Designing a nanobody against RimI

RimI is a bacterial enzyme that acetylates ribosomal protein S18. The site on it is mostly helical, with an adjoining strand and loops.

Target sequence: MKVTIESISTDQLDPLQALCIATFTETYGSQNTKSDLENYLETNFNSAQLKKELENPQSEYYFVKVDGAIAGYLKVNVGDAQTEIKEQNGLEIERIYVSRAYQGKKLGQALFEKAMERARFHKTAFLWLGVWDQNTNAIGFYERNGFKTFDTHVFQLGDDMQTDLMMKLELA

Starting nanobody: QVQLVETGGGLVQPGGSLRLSCTASGFTVSDYVMTWYRQAPGKQRELVAVILEDIPILNYTDSVRGRFTISRDNTKNMVYLQMNSLKPEDTAVYYCNVLVYDSWGQGTQVTVSS

Predicted structure:
């Protein structure tokens, strides 16, 4: 099994869009109405939005691939591209997803290690993220990697109010 | 070898319906994210629909909302796009794609004209 992590360019917009839609739906689809989910996907994962994000130098997207097959992706933000905390010395992990067919192969850890590499490249003092408070597997993953909860935030998906834990990893 | 073949295109009057079919070989469609795209003359290719397990997801441009449905038949290893209430702006080549391999069929032409 050969695992690679590759930066995503604008000529890969189609597979990125489909993967974002698929992985978001795997995570949140059973907890939301079809209409709320579809409205969120249209607003946040349309081609124009994703192209804008790919062209923003403060946002970075990466595929993780297994034997050449696209298995997941990572989005990190620095500077003004961060969604909640705008501190210039932070790096946000905005999205880290592995397709269900490829879970259990340590690909989440590989994507996290890429985020750490990018945090060192940008000379940031910490990484941070929001994670749905009912996503106990993801919370456990982040805690094992040294993240600690420092705040909570309400995440709105359609008419549903959901709580995110805000987690931070300080770098030495 | 991964292969996708689209069929079911043709000429149809406005308001009509077509069902596009995508026959897959070299992989099992139920294991993967399957998509439909379309490309109209002189336009960029756009995502039309995604199916994940049995959850159909449409890329909502106003033009396809409520009219198209993606589905699959795992026993036949096929993916479908049901297109209802067709409009001239739906005229395009429609492509089936399997996401993980970034593999495409040759496409099937849909023409909506009075």
């Amino acid at each position: 099994m050969k695992v690679t992590i590759e930066s995503i360019s604008t000529d890969q917009l189609d597979p990125l869009q489909a993967l974002c839609i698929a992985t978001f739906t795997e995570t949140y689809g059973s907890q939301n109405t079809k209409s709320d989910l579809e409205n969120y996907l249209e607003t946040n994962f349309n081609s124009a939005q994703l192209k804008k994000e790919l062209e923003n130098p403060q946002s970075e997207y990466y595929f993780v691939k297994v034997d050449g097959a696209i298995a997941g992706y990572l989005k990190v933000n620095v500077g003004d591209a961060q969604t909640e905390i705008k501190e210039q010395n932070g790096l946000e992990i905005e999205r880290i997803y592995v397709s269900r067919a490829y879970q259990g192969k340590k690909l989440g850890q590989a994507l996290f290690e890429k985020a750490m590499e990018r945090a060192r490249f940008h000379k940031t003092a910490f990484l941070w993220l929001g994670v749905w408070d009912q996503n106990t597997n993801a919370i456990g993953f982040y805690e094992r990697n040294g993240f600690k909860t420092f705040d909570t935030h309400v995440f709105q998906l359609g008419d549903d109010m959901q709580t995110d834990l805000m987690m931070k990893l300080e770098l030495a | 070898q991964v292969q996708l073949v689209e069929t079911g295109g043709g000429l149809v009057q406005p308001g009509g319906s077509l069902r596009l079919s995508c026959t897959a070989s070299g992989f099992t469609v139920s294991d993967y994210v399957m998509t439909w795209y379309r490309q109209a003359p002189g336009k960029q290719r756009e995502l039309v629909a995604v199916i994940l397990e049995d959850i159909p997801i449409l890329n909502y441009t106003d033009s396809v909302r409520g009219r198209f449905t993606i589905s699959r038949d795992n026993t036949k290893n096929m993916v479908y796009l049901q297109m209802n209430s067709l409009k001239p702006e739906d005229t395009a080549v429609y492509y089936c794609n399997v996401l993980v391999y970034d593999s495409w069929g040759q496409g099937t032409q849909v023409t909506v004209s009075s």

Residues are numbered sequentially along each chain, not by an antibody scheme. All structures and binding effects here are computed, and none has been tested by experiment. Each round edits the template, the best nanobody so far.

1. What follows from changing threonine 35 to arginine, at a CDR1 position that only grazes target Ala18? Result: The predicted effect is strongly negative. The model finds no reliable placement for the nanobody, perhaps because a long, charged side chain has too little room here.

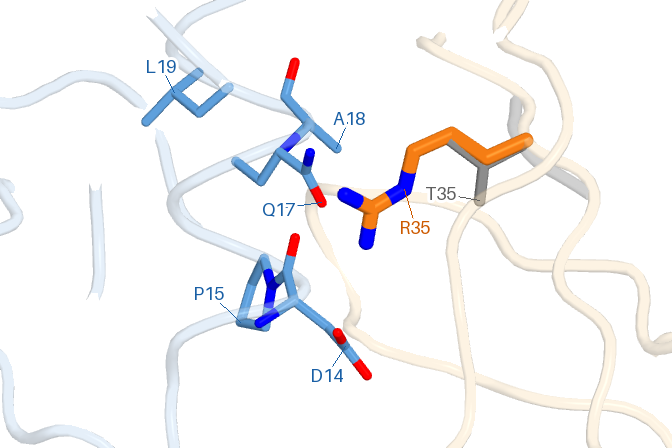
Threonine 35 to arginine, overlaid on the template's pose near target Asp14, Ala18 and Leu19, with the old side chain gray, the new orange and target residues blue. Only one of the repeated predictions is pictured each time, with dashes for its possible hydrogen bonds; the text goes by what most predictions agree on, which may be fewer bonds.

2. How do aspartate 54 to isoleucine and valine 100 to phenylalanine fare together? Asp54 in CDR2 has no lasting partner, while Val100 in CDR3 touches target Ala69 and forms a backbone hydrogen bond with target Ile70. Result: Predicted binding is reduced. Ile54 reaches target Arg100 and Phe100 still meets Ala69, but the backbone bond disappears, as does the salt bridge from binder Glu53 to Arg100. Either loss could matter.

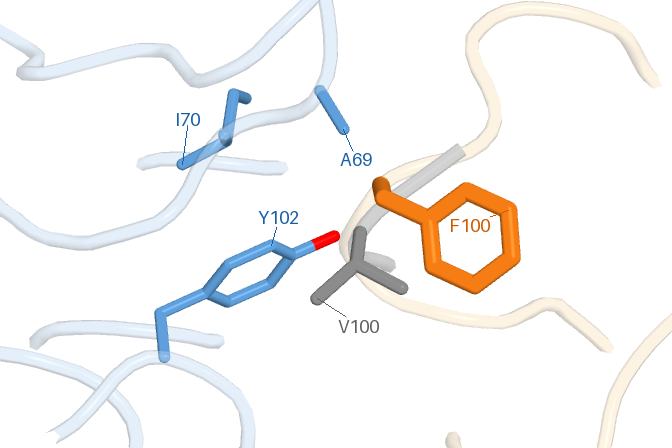
Valine 100 to phenylalanine, with target Ala69, Ile70 and Tyr102.

3. What about valine 100 to phenylalanine alone, where the valine lies along target Ala69 and Ile70? Result: It scores below the template. The ring turns to target Ser99, the backbone bond is lost, and binder Tyr101 leaves Ala69. The bulky ring probably pushes CDR3 off the target's strand.

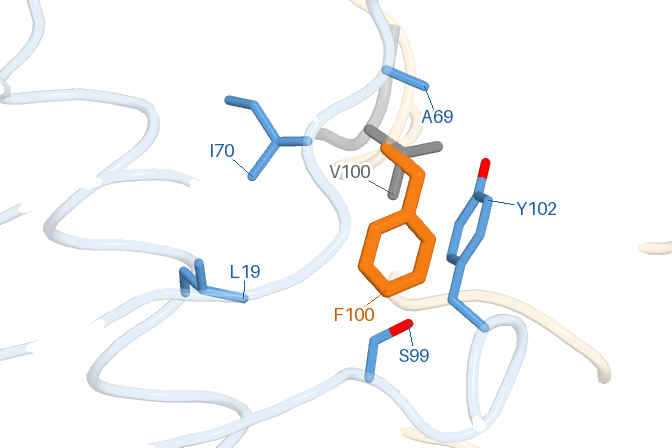
Valine 100 to phenylalanine, with target Ala69, Ile70 and Ser99.

4. Asn59 in CDR2 has no regular contact with RimI, so does asparagine 59 to aspartate matter? Result: The variant is less likely to bind, by the model. Asp59 sits near target Glu38, and repulsion between the acids plausibly outweighs a new hydrogen bond from binder Tyr60 to the backbone of target Phe45.

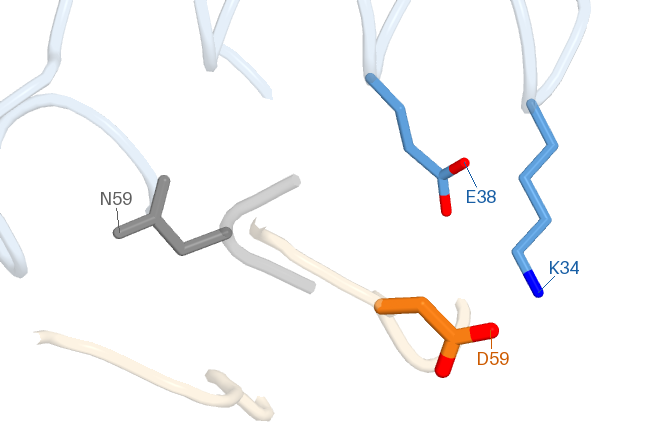
Asparagine 59 to aspartate near target Lys34 and Glu38, with the template overlaid on the variant's pose.

5. What comes of pairing threonine 35 to leucine with leucine 99 to glutamate? Thr35 brushes target Ala18, and Leu99 in CDR3 rests against Ala18 and Leu19. Result: Predicted binding is sharply reduced, with no dependable docking. Charge on a hydrophobic patch is a likely cost, though crowding at position 35 could also be responsible.

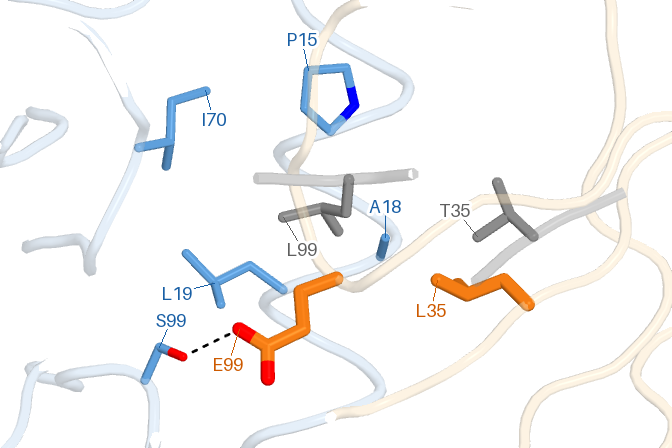
Leucine 99 to glutamate and threonine 35 to leucine, with target Pro15, Ala18 and Leu19.

6. What does tyrosine 101 to methionine do, given that this CDR3 ring leans on target Ala69? Result: The variant is inferior by the score. Met101 finds no stable partner, and neighboring Val100 touches target Ile70 but loses its backbone bond there. The ring may help hold the loop in register.

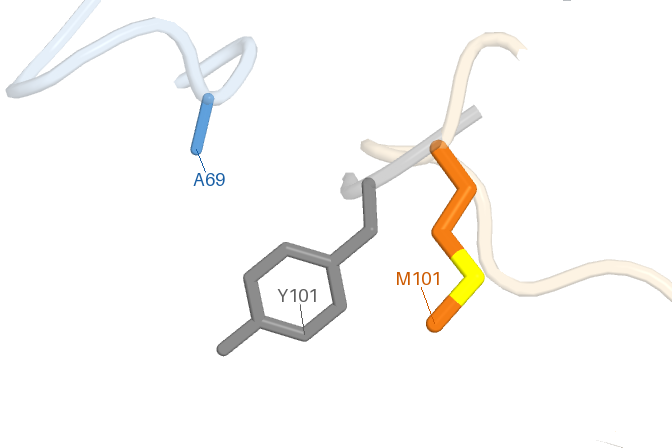
Tyrosine 101 to methionine, with target Ala69.

7. Asp102 in CDR3 makes no consistent contact, so how does aspartate 102 to asparagine compare? Result: Predicted binding is improved, and this becomes the template. Asn102 settles against target Pro15. A neutral amide probably sheds water more easily than a carboxylate beside that nonpolar ring.

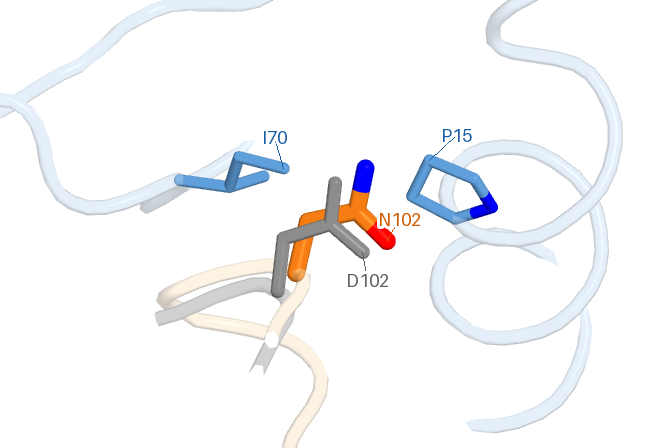
Aspartate 102 to asparagine, with target Pro15 and Ile70.

8. What happens with leucine 52 to glutamine, where the CDR2 leucine contacts target Ala22 and Glu26? Result: Predicted binding is essentially unchanged, and the template stays. Gln52 keeps Ala22 but gives up Glu26, and binder Tyr60 leaves target Leu41. The position seems to accept a polar group.

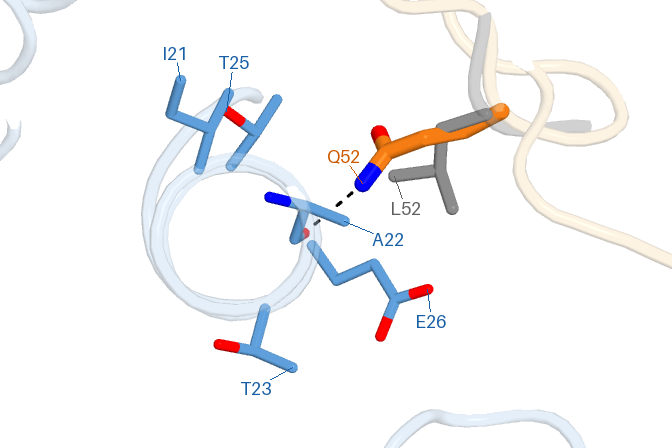
Leucine 52 to glutamine, with target Ala22, Thr25 and Glu26.

9. How does the model take tyrosine 101 to serine with asparagine 102 to lysine? The tyrosine now only skims target Ala69, and the asparagine lies against target Pro15. Result: The pair scores far below the template, and its placement is uncertain. Losing the ring and restoring a charge at position 102 are both plausible causes.

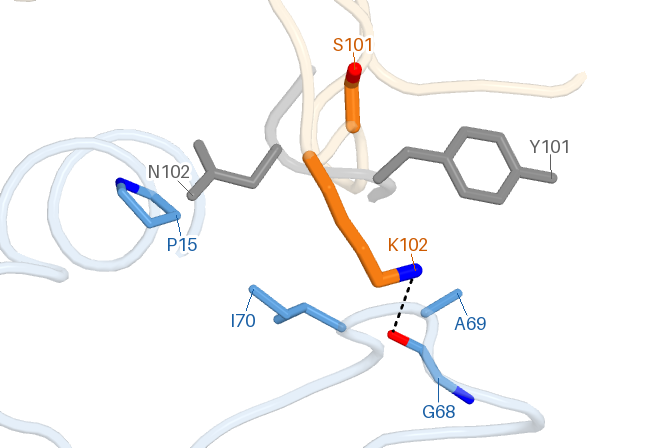
Asparagine 102 to lysine and tyrosine 101 to serine, with target Pro15 and Ala69.

10. What is the effect of glutamate 53 to valine plus leucine 58 to isoleucine in CDR2? Glu53 forms a salt bridge with target Arg100, while Leu58 has no settled contact. Result: The predicted effect is positive, and both edits enter the template. Val53 has no firm partner, but binder Asp54 takes over the bridge, and Ile58 nestles against target Thr25 and Leu41. Binder Tyr60 also hydrogen-bonds to the Leu41 backbone. The loop appears to resettle, though neither edit can be credited alone.

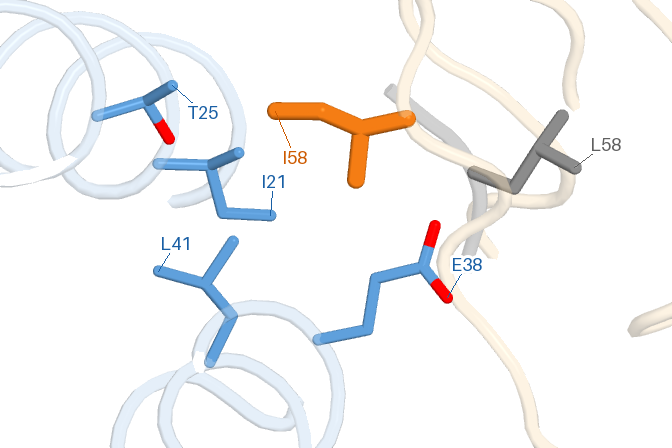
Leucine 58 to isoleucine, with target Ile21, Thr25 and Leu41.

11. What if valine 33 to tryptophan, isoleucine 55 to tyrosine, isoleucine 58 to lysine and tyrosine 101 to methionine come together? On the target, Val33 touches Ala22, Ile55 meets Thr25 and Glu26, Ile58 meets Thr25 and Leu41, and Tyr101 touches Ala69. Result: By the model, this variant is much less likely to bind, and no trustworthy complex emerges. Tryptophan may crowd the helix and lysine may suit Leu41 poorly, while Met101 was already unfavorable alone.

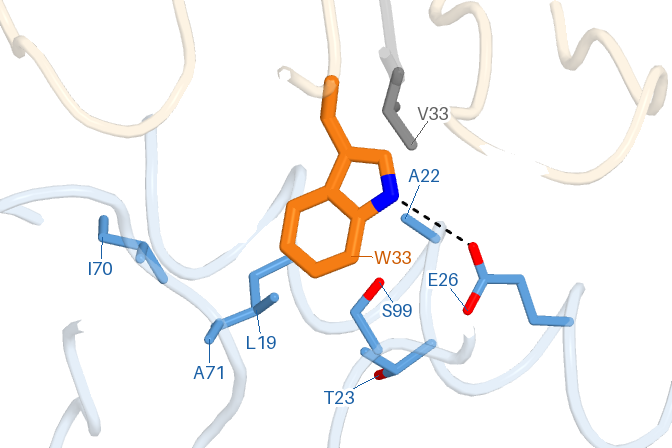
Valine 33 to tryptophan, with target Leu19, Ala22 and Glu26.

12. Leu52 now touches target Ala22 and Thr25, so what does leucine 52 to threonine bring? Result: It scores about level with the template, which is retained. Thr52 keeps both contacts, again suggesting that leucine is not essential here.

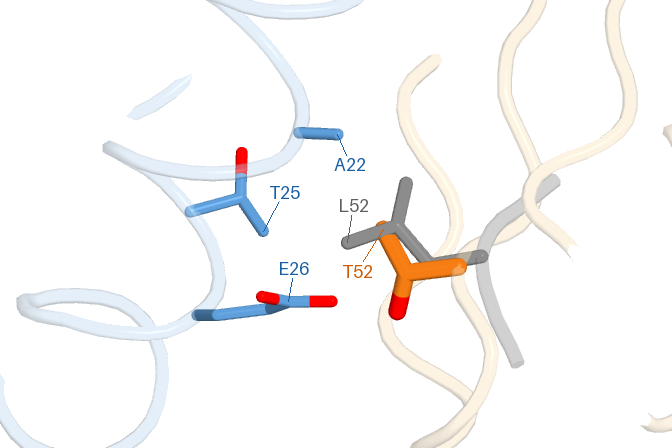
Leucine 52 to threonine, with target Ala22, Thr25 and Glu26.

13. Where do isoleucine 55 to phenylalanine and valine 100 to arginine lead? Ile55 lies against target Thr25 and Glu26, and Val100 holds its backbone bond to target Ile70. Result: The predicted effect is negative. Arg100 of the binder keeps that bond, touches target Ala69 and hydrogen-bonds to target Tyr102. However, Phe55 retains only Glu26, and binder Tyr60 loses its bond to target Leu41. Disturbance around CDR2 may outweigh the added contacts.

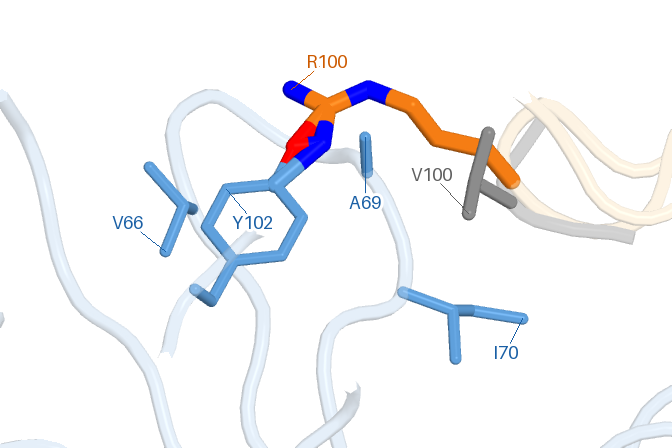
Valine 100 to arginine, with target Ala69, Ile70 and Tyr102.

14. How about combining isoleucine 58 to valine, leucine 99 to asparagine, valine 100 to isoleucine and asparagine 102 to valine? On the target, Ile58 touches Thr25 and Leu41, Leu99 covers Pro15, Ala18 and Leu19, Val100 bonds to the Ile70 backbone, and Asn102 meets Pro15. Result: The combination is far inferior by the score and cannot be placed reliably. As in round 5, a polar replacement for Leu99 is a suspect, but it is not isolated.

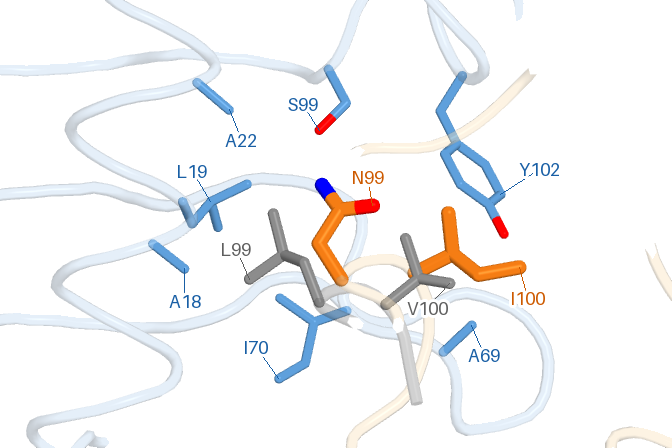
Valine 100 to isoleucine and leucine 99 to asparagine, with target Ala18, Leu19 and Ile70.

15. What do tyrosine 32 to glutamate, isoleucine 55 to glycine, isoleucine 57 to serine and valine 100 to alanine do jointly? Tyr32 in CDR1 has no steady partner, Ile55 contacts target Thr25 and Glu26, Ile57 grazes target Lys34, and Val100 bonds to the backbone of target Ile70. Result: This variant is superior by the score and becomes the template. Glu32 hydrogen-bonds to target Tyr102, the Ser57 backbone bonds to Lys34, and Ala100 preserves the Ile70 bond. Gly55 drops its contacts, and Ile58 leaves Thr25. The new polar links may more than repay the lost packing, though the credit cannot be divided.

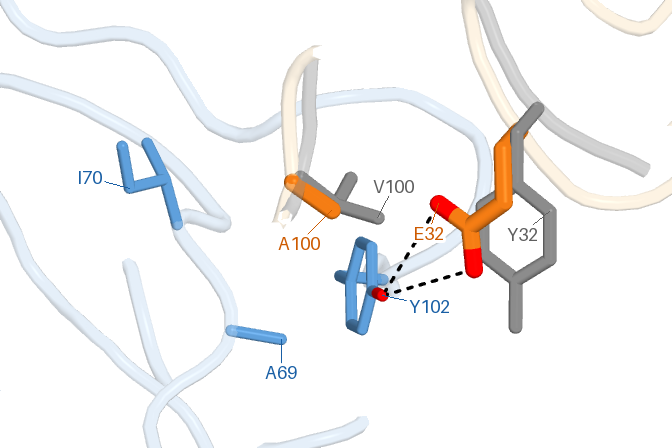
Valine 100 to alanine and tyrosine 32 to glutamate, with target Ala69, Ile70 and Tyr102.

16. What follows from leucine 52 to isoleucine, valine 53 to threonine, aspartate 54 to valine and asparagine 102 to arginine? On the target, Leu52 touches Ala22, Thr25 and Glu26, Val53 skims Ala101, Asp54 skims Arg100, and Asn102 meets Pro15. Result: Predicted binding is reduced, and the template stands. Ile52 keeps its contacts, Thr53 brushes Glu26, and Val54 rests on Arg100. Binder Arg102 reaches Pro15 and Ile70 but approaches target Lys65, while binder Leu99 and Trp104 leave target Pro15 and Asp14, respectively. Repulsion from Lys65 may contribute.

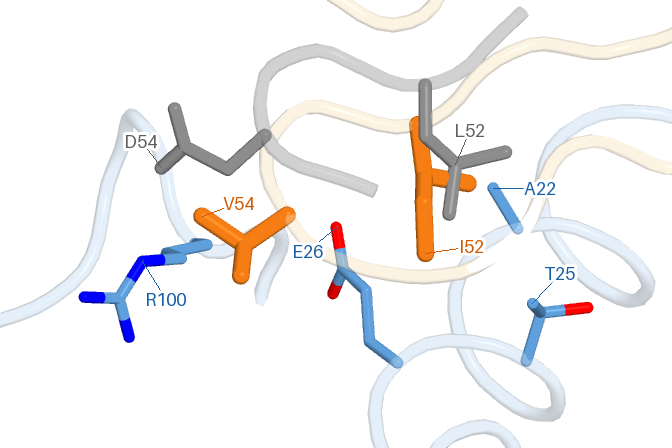
Leucine 52 to isoleucine and aspartate 54 to valine, with target Ala22, Glu26 and Arg100.

The best design is the template from round 15, which scores far above the start and has a confidently modeled interface. It carries Glu32, Val53, Gly55, Ser57, Ile58, Ala100 and Asn102.

Final nanobody: QVQLVETGGGLVQPGGSLRLSCTASGFTVSDEVMTWYRQAPGKQRELVAVILVDGPSINYTDSVRGRFTISRDNTKNMVYLQMNSLKPEDTAVYYCNVLAYNSWGQGTQVTVSS

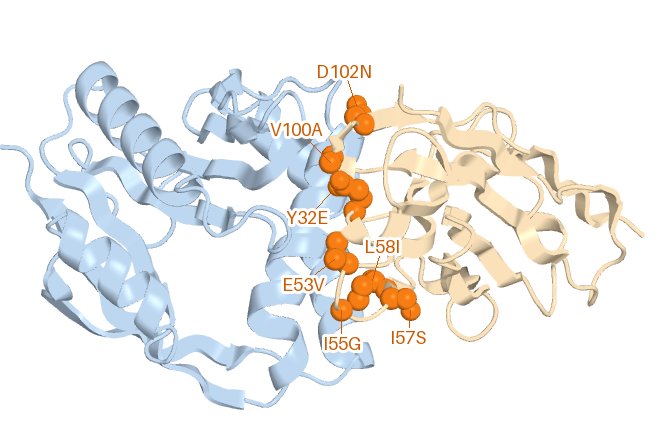
The whole final complex, with RimI pale blue, the nanobody pale orange and side chains that differ from the start as orange spheres.

What does RimI want from a binder? The predictions favor nonpolar side chains against its helices: binder Leu99 over target Pro15, Ala18 and Leu19, Val33 on Ala22, and Ile58 and Tyr60 on Leu41. Along its strand, they favor a small residue at binder position 100 that keeps the backbone bond to Ile70, followed by tyrosine at 101 and neutral asparagine at 102. Position 52 accepts leucine, glutamine or threonine.

Polar links complete the modeled interface. Binder Glu32 bonds to target Tyr102, and framework Arg45 and Arg65 pair with target Asp14 and with Glu38 and Glu42, respectively, although neither arginine was varied.

The predictions argue against arginine at binder position 35, phenylalanine at 100, methionine at 101 and an acid at 59 facing target Glu38. Less certainly, since the evidence comes largely from combined edits, they also disfavor bulk at 33, a polar residue at 99 and a positive charge at 102.